Side-chain substitutions in a minibinder against a fructose transporter IIB subunit

This site asks a binder to meet two kinds of chemistry at once: a glycine-rich loop that offers mainly polar backbone, and a neighbouring patch of aromatic and aliphatic side chains. It lies on subunit IIB of the PTS fructose transporter from Amylolactobacillus, which the 90-residue starting minibinder engaged through its first two helices. All structures and binding outcomes here were computed, and none was measured.

Target sequence: MSKEIKFAAACGAGENASHQIKDAVETAMAKRGFAVTVDAFKTSEITPDLLSNYAGYLTVANTKLNFAPKVPVVDAGAVLYGFDAMTEPVIDQIEKLYKATK

Starting design: SNHQKALRKEVIALGRTTGKLIVKYALKVARKRGKSKKTIRELKRMARAIFKKPIKIYKPDGLSDEVAKEVEELADDTIRRIEREIRKLN

Predicted structure:
């Protein structure tokens, strides 16, 4: 049974923004032929134990955690804009993490 | 309020990061395509369109009109930087 590859997304004050990151990343990865799950959280819900279940952590504007994450961190705010030149490098990063975790 | 301060901090930080990325992209385009008035006008229009998105996304989280105006000011600053930085290219 293969393990689902997942990313965690959180924004500091903006709950709608983390759900928009989820939708944008899942959509963009699906267009590339990759089925990924992004779970949207409040930043207060992000713990070391939670992140250990994820291939990476997607955040906006480098919102600080009260611990050093042991998974890669991606500054994913650019995906909110829907402009390919800005979003493609972020999706490339996520694809690399997806492939490295498989 | 503390919520409004945190929201402003996040949105303005996002806007500043966005501005840097836009200027970097604009310089790459200008080096490849040249410094024509048409190219600069297209890049400025692009920058304006990009800055409209975070205002829409953060409205449901309670983004104030005052902070939305600050984001528009960041867009204007970015547009001025595009022209200024492109003119510095050889």
């Amino acid at each position: 049974m293969s393990k689902e590859i997942k990313f965690a997304a959180a924004c500091g004050a903006g709950e709608n923004a983390s759900h928009q990151i989820k939708d944008a990343v899942e959509t963009a990865m699906a267009k590339r032929g990759f089925a990924v799950t992004v779970d949207a959280f409040k930043t207060s819900e992000i713990t070391p134990d939670l992140l250990s279940n994820y291939a990476g952590y997607l955040t906006v504007a480098n919102t600080k955690l009260n611990f050093a994450p042991k998974v890669p961190v991606v500054d994913a705010g650019a995906v909110l804009y829907g402009f390919d030149a800005m979003t493609e490098p972020v999706i490339d990063q996520i694809e690399k993490l997806y492939k490295a975790t498989k | 309020s503390n919520h409004q301060k945190a929201l402003r901090k996040e949105v303005i930080a996002l806007g500043r990061t966005t501005g840097k990325l836009i200027v970097k992209y604009a310089l790459k385009v200008a080096r490849k395509r040249g410094k024509s008035k048409k190219t600069i006008r297209e890049l400025k229009r692009m920058a304006r369109a990009i800055f409209k998105k975070p205002i829409k996304i953060y409205k449901p989280d309670g983004l104030s009109d005052e902070v939305a105006k600050e984001v528009e000011e960041l867009a204007d600053d970015t547009i001025r930087r595009i022209e200024r930085e492109i003119r510095k290219l050889n």

Each variant was made from the working design, the best one so far, and compared with it. Target residues are labelled as such, and all others belong to the binder.

1. P54L/R81D greatly improved predicted binding and became the working design. In helix 2, Pro54 had rested against target Tyr81, which Leu54 only grazed, while position 81 in helix 3 made no lasting contact before or after. His3 gained a hydrogen bond to the backbone of target Ala13, and Glu10 reached target Val60. Removing proline may have regularised helix 2, though neither substitution was tested alone.

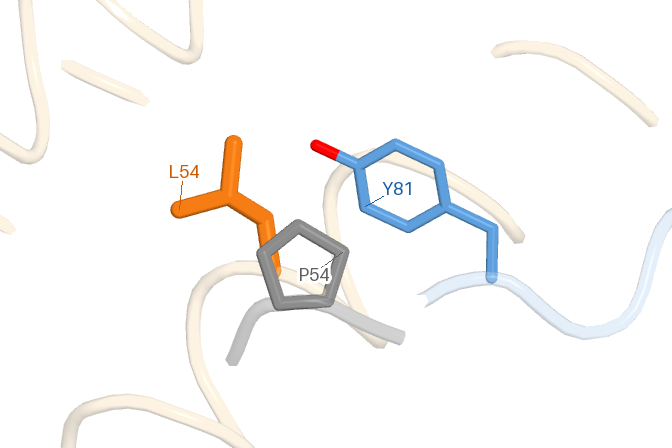
P54L beside target Tyr81, with the old side chain gray, the new one orange and the target blue. Dashes in these pictures mark polar contacts in a single prediction; some don't hold up in repeat predictions, and the text doesn't count them.

2. H3L/I50Y was predicted to be strongly deleterious. Leu3 in helix 1 still touched target Ala13 but could not form histidine's hydrogen bond. Tyr50 in helix 2 met target Tyr81 and Phe83, as isoleucine had. The lost bond or a poor fit of the larger ring could have been responsible.

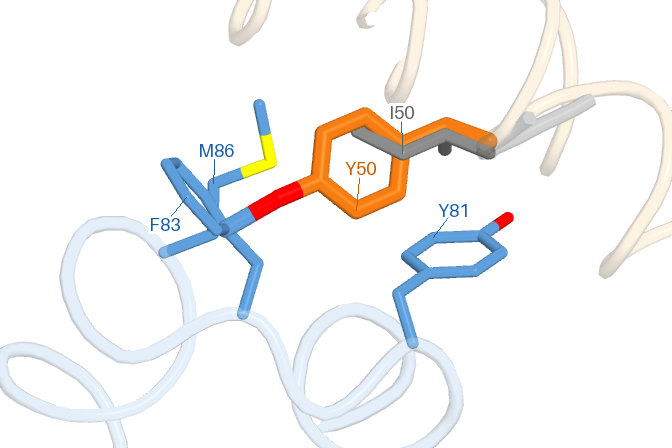
I50Y with target Tyr81, Phe83 and Met86.

3. With L43F/L54P, predicted binding was sharply reduced. Position 43 in helix 2 stayed off the interface. The restored proline regained its packing against target Tyr81, while His3 lost its packing against target Ala13. This supported the idea that helix geometry mattered more at position 54 than direct contact, although Phe43 may also have disturbed the fold.

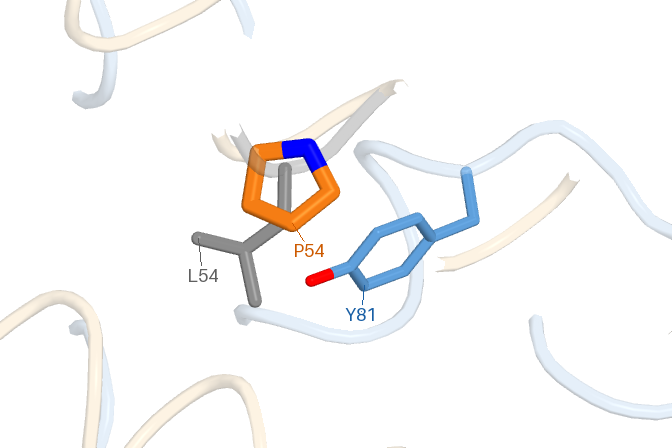
L54P beside target Tyr81.

4. E10S/I57L reduced predicted binding. Glu10 in helix 1 had lain against target Cys11 and Val60 and hydrogen-bonded to the backbone of target Gly12, whereas serine bonded only to the backbone of target Ala13. Leu57 in helix 2 kept most of isoleucine's contacts but lost target Ala17. Serine was probably too short to replace glutamate along the loop.

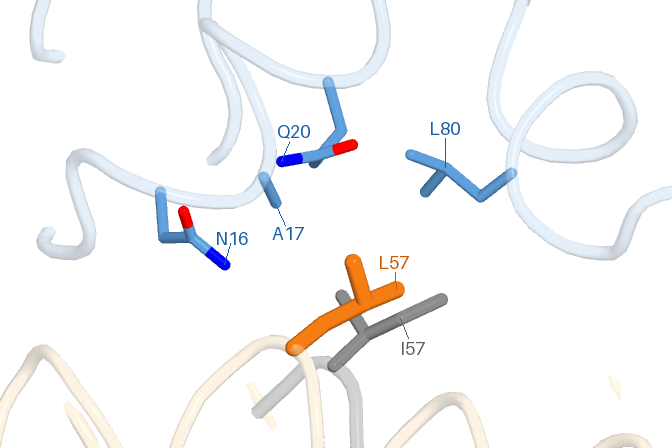
I57L among target Asn16, Ala17, Gln20 and Leu80.

5. Y58N/D61F was strongly deleterious in the prediction. In helix 2, Tyr58 had covered target Ala17, but asparagine merely brushed target Asn16. Position 61 moved from target Gly14 to target Asn16. A phenyl ring cannot accept backbone hydrogen bonds as aspartate can, so either substitution may have spoiled the fit here.

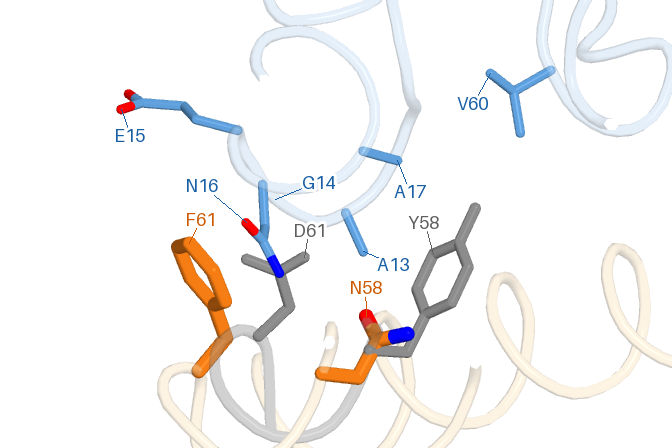
Y58N and D61F near target Gly14, Asn16 and Ala17.

6. For L7E/I57E, predicted binding was greatly reduced. The variant could not be placed reliably on the target, leaving its contacts unknown. Leu7 in helix 1 had covered target Ala13, and Ile57's partners had included target Ala17 and Leu80. Charged side chains plausibly suited these nonpolar surfaces poorly.

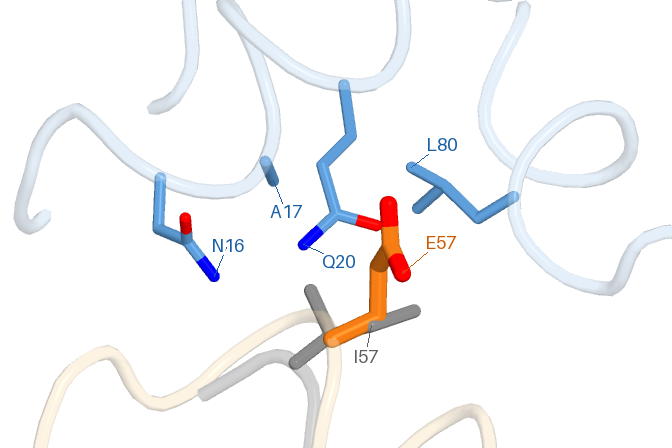
I57E, overlaid on the working design's pose, with target Asn16, Ala17, Gln20 and Leu80.

7. T18L/P60T was predicted to be deleterious. Thr18 in helix 1 had both touched and hydrogen-bonded to target Tyr81. Leucine kept the packing and reached target Met86 but gave up the bond, while Thr60 in helix 2 met target Asn16 more fully than proline had. The added packing may not have repaid the loss of the hydroxyl.

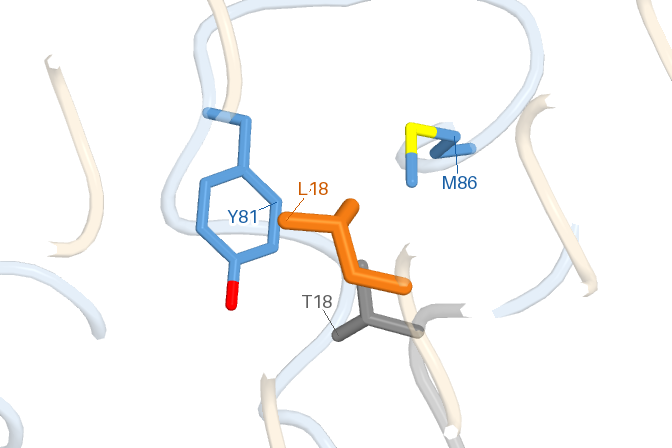
T18L with target Tyr81 and Met86.

8. E10H/T18L left predicted binding much reduced. His10 retained contact with target Cys11 and Val60 and added target Ala13, but the bond to the backbone of target Gly12 disappeared. Leu18 again lacked the bond to target Tyr81. Packing at these two positions apparently could not stand in for their hydrogen bonds.

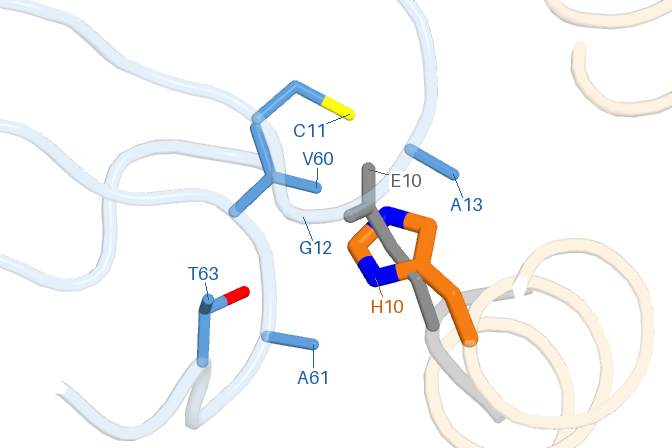
E10H among target Cys11, Gly12, Ala13 and Val60.

9. The prediction for Y25F/I50W was strongly deleterious. Phe25 in helix 1 kept target Ala85 and added target Met86, and Trp50 remained against target Tyr81 and Phe83. Further away, Glu10 lost target Cys11 and Leu14 lost target Gly77. As with tyrosine, a bulky ring at position 50 may have shifted how the binder sat.

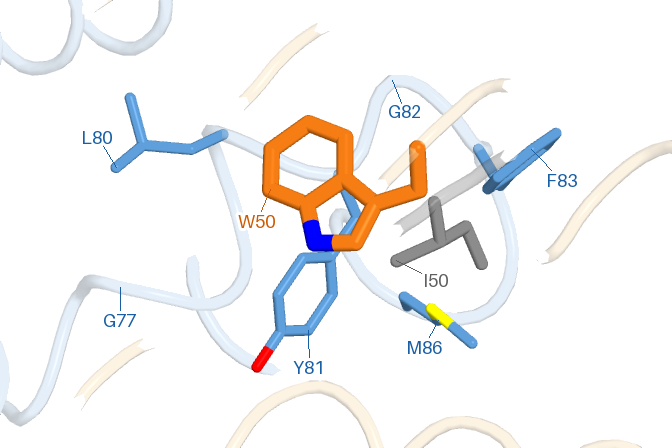
I50W with target Tyr81, Phe83, Met86 and their neighbours.

10. H3M/L7I was predicted to be neutral and was not carried forward. Met3 lost both the hydrogen bond and the packing at target Ala13, while Ile7 covered that residue as leucine had. The His3 contacts therefore looked dispensable, making Tyr50 the likelier cause of the loss in variant 2.

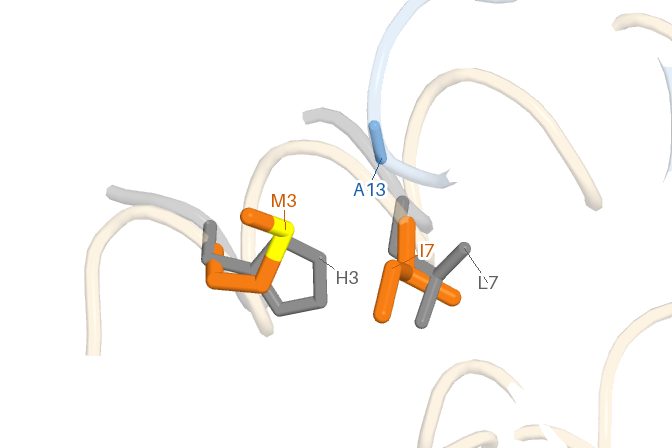
H3M and L7I beside target Ala13.

11. L54Y/D61S greatly reduced predicted binding. Tyr54 lost even leucine's light touch on target Tyr81. Ser61 exchanged packing against target Gly14 for a hydrogen bond to the backbone of target Glu15. Glu10 lost target Val60 and Leu21 lost target Met86, suggesting a wider shift that could not be assigned to either substitution.

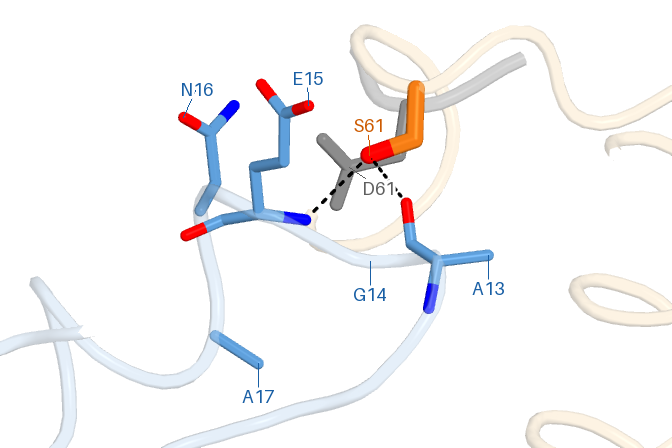
D61S along target residues Ala13 to Ala17.

12. With L7I/I50P, predicted binding was reduced. Ile7 again preserved contact with target Ala13, whereas Pro50 kept target Tyr81 but lost target Phe83. Since Ile7 had been tolerated before, proline was the likelier liability, perhaps because it interrupted backbone hydrogen bonding in helix 2.

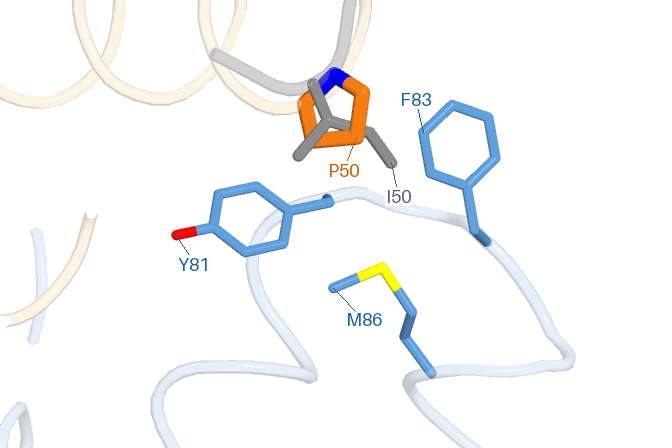
I50P with target Tyr81, Phe83 and Met86.

13. L7E/T18I was predicted to be highly deleterious. Glu7 scarcely reached target Ala13, which leucine had covered, and Ile18 touched target Tyr81 without bonding to it. Isoleucine shares threonine's branching but lacks its hydroxyl, so the result fitted a need for that hydroxyl, for a nonpolar residue at position 7, or both.

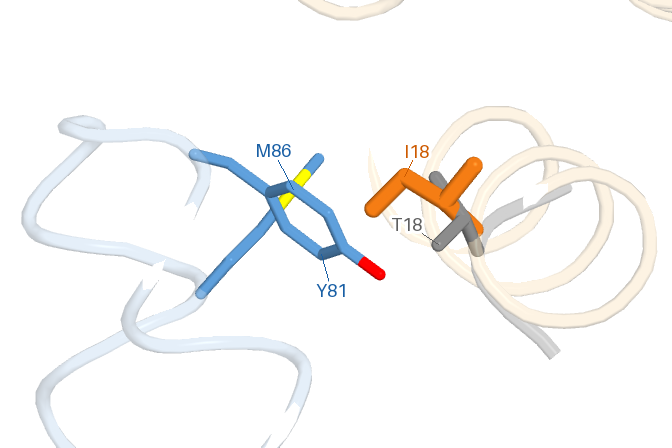
T18I with target Tyr81 and Met86.

14. I50T/I57L left predicted binding essentially unchanged, and the working design stood. Thr50 kept target Tyr81 but lost target Phe83. Leu57 held target Gln20 and Leu80, losing target Ala17 and the backbone bond to target Asn16. A new hydrogen bond from Lys53 to the backbone of target Tyr81 may have compensated. Tolerance of Leu57 also pointed to Ser10 as the problem in variant 4.

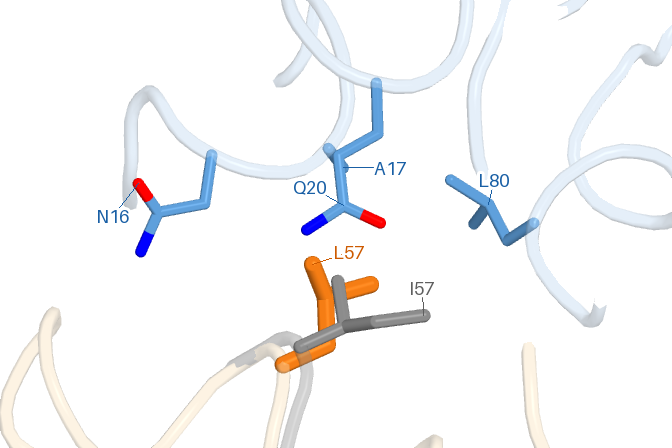
I57L with target Asn16, Ala17, Gln20 and Leu80.

15. After L7M/I57R, predicted binding was sharply reduced. Met7 still covered target Ala13. Arg57 hydrogen-bonded to target Gln20 and the backbone of target Leu80, but lost isoleucine's contacts with target Asn16 and Ala17. The cost of partly burying a charge may have outweighed the new bonds, in keeping with the Glu57 variant.

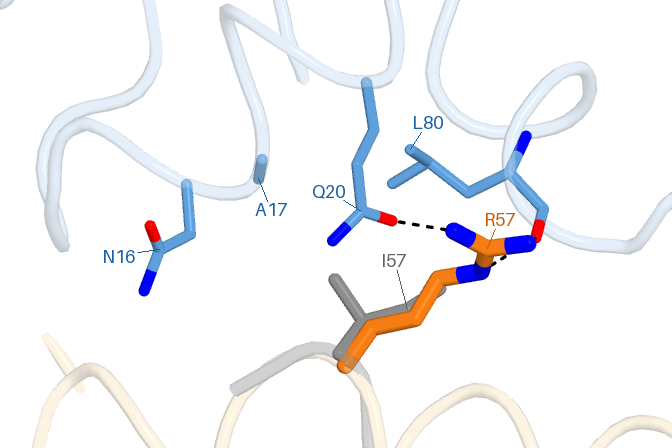
I57R among target Asn16, Ala17, Gln20 and Leu80.

16. L7W/E10D was deleterious in the prediction. Trp7 stayed against target Ala13, but Asp10 only skimmed target Gly12, Ala13 and Asn62, losing glutamate's packing and hydrogen bond. Aspartate carries the same charge on a shorter chain, so reach seemed important, although tryptophan's bulk may have contributed.

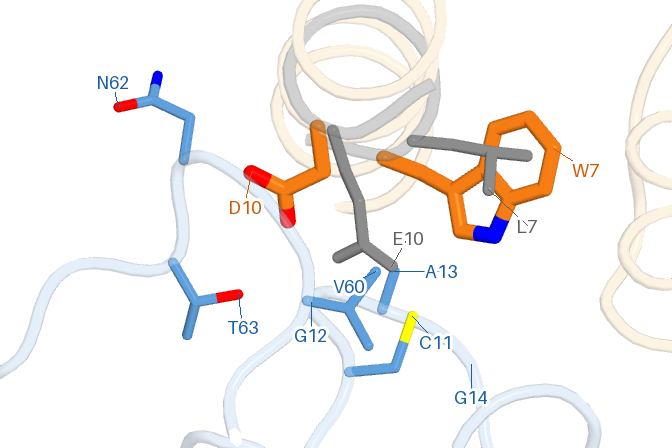
L7W and E10D near target Cys11, Gly12, Ala13, Val60 and Asn62.

17. T17S/Y25I was predicted to be beneficial and became the working design. In helix 1, Thr17 had grazed target Asp75, and serine made no persistent contact. Tyr25 had met only target Ala85, whereas isoleucine also engaged target Phe83. The branched aliphatic chain may have fitted this hydrophobic patch better, though its effect was not separated from that of Ser17.

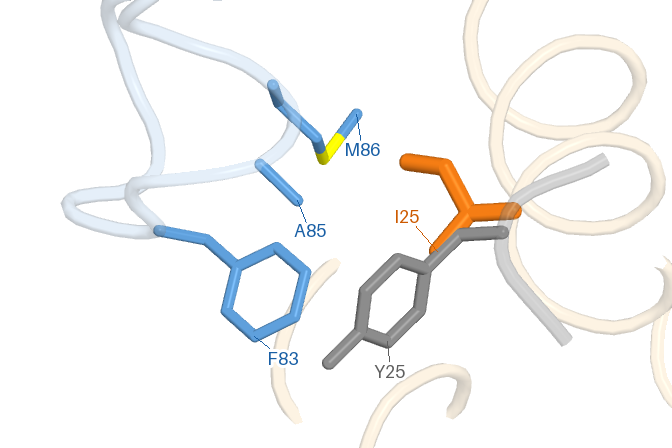
Y25I with target Phe83, Ala85 and Met86.

18. I22L/A26S left predicted binding about the same and was not kept. In helix 1, Leu22 settled against target Met86, which isoleucine had only brushed, and position 26 stayed off the interface. Ile50 gained target Phe83, and Ile57 traded target Ala17 for target Gln20. The extra packing brought no evident advantage, for reasons the contacts did not reveal.

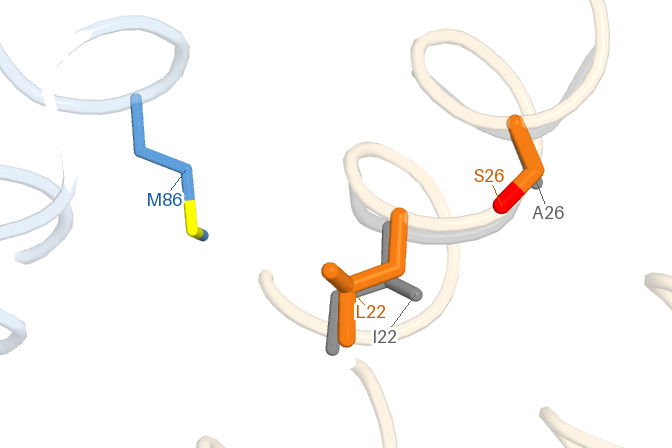
I22L and A26S with target Met86.

The best design overall was variant 17, which carried T17S/Y25I/P54L/R81D. Its predicted binding was greatly improved over the start, and its interface was modelled with confidence.

Final design: SNHQKALRKEVIALGRSTGKLIVKIALKVARKRGKSKKTIRELKRMARAIFKKLIKIYKPDGLSDEVAKEVEELADDTIRDIEREIRKLN

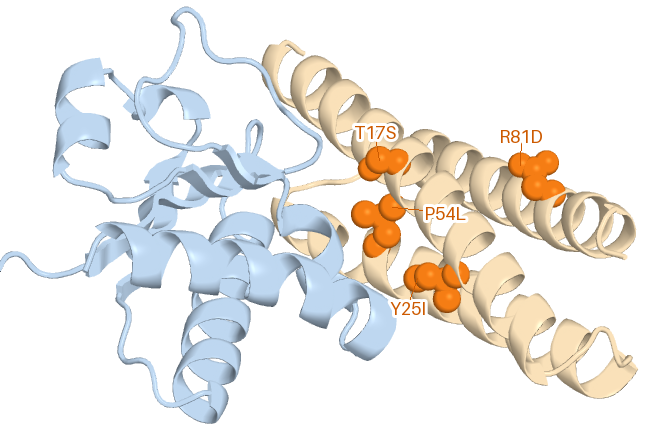
The final complex, with the target pale blue, the binder pale orange and side chains that differ from the start as orange spheres.

At the target's glycine-rich loop, the predictions favor carboxylates that reach the backbone: Glu10 for target Gly12 and Ala13, and Asp61 for target Glu15 and Asn16. Around them they favor nonpolar cover, with leucine or isoleucine at positions 7 and 57 and the ring of Tyr58 over target Ala17. At the hydrophobic patch, they favor the Thr18 hydroxyl bonded to target Tyr81, a compact side chain at position 50 and, as tested alongside Ser17, isoleucine at position 25. Leu14, Leu21, Met46 and Lys53 complete the interface but were never varied.

The predictions disfavor charge at positions 7 and 57, large rings at 50, proline at 50 or 54, and shorter or aromatic replacements for Glu10. Because substitutions came in pairs, each of these preferences is an inference. Together they favor regular helices and well-placed hydrogen bonds over simply adding contacts.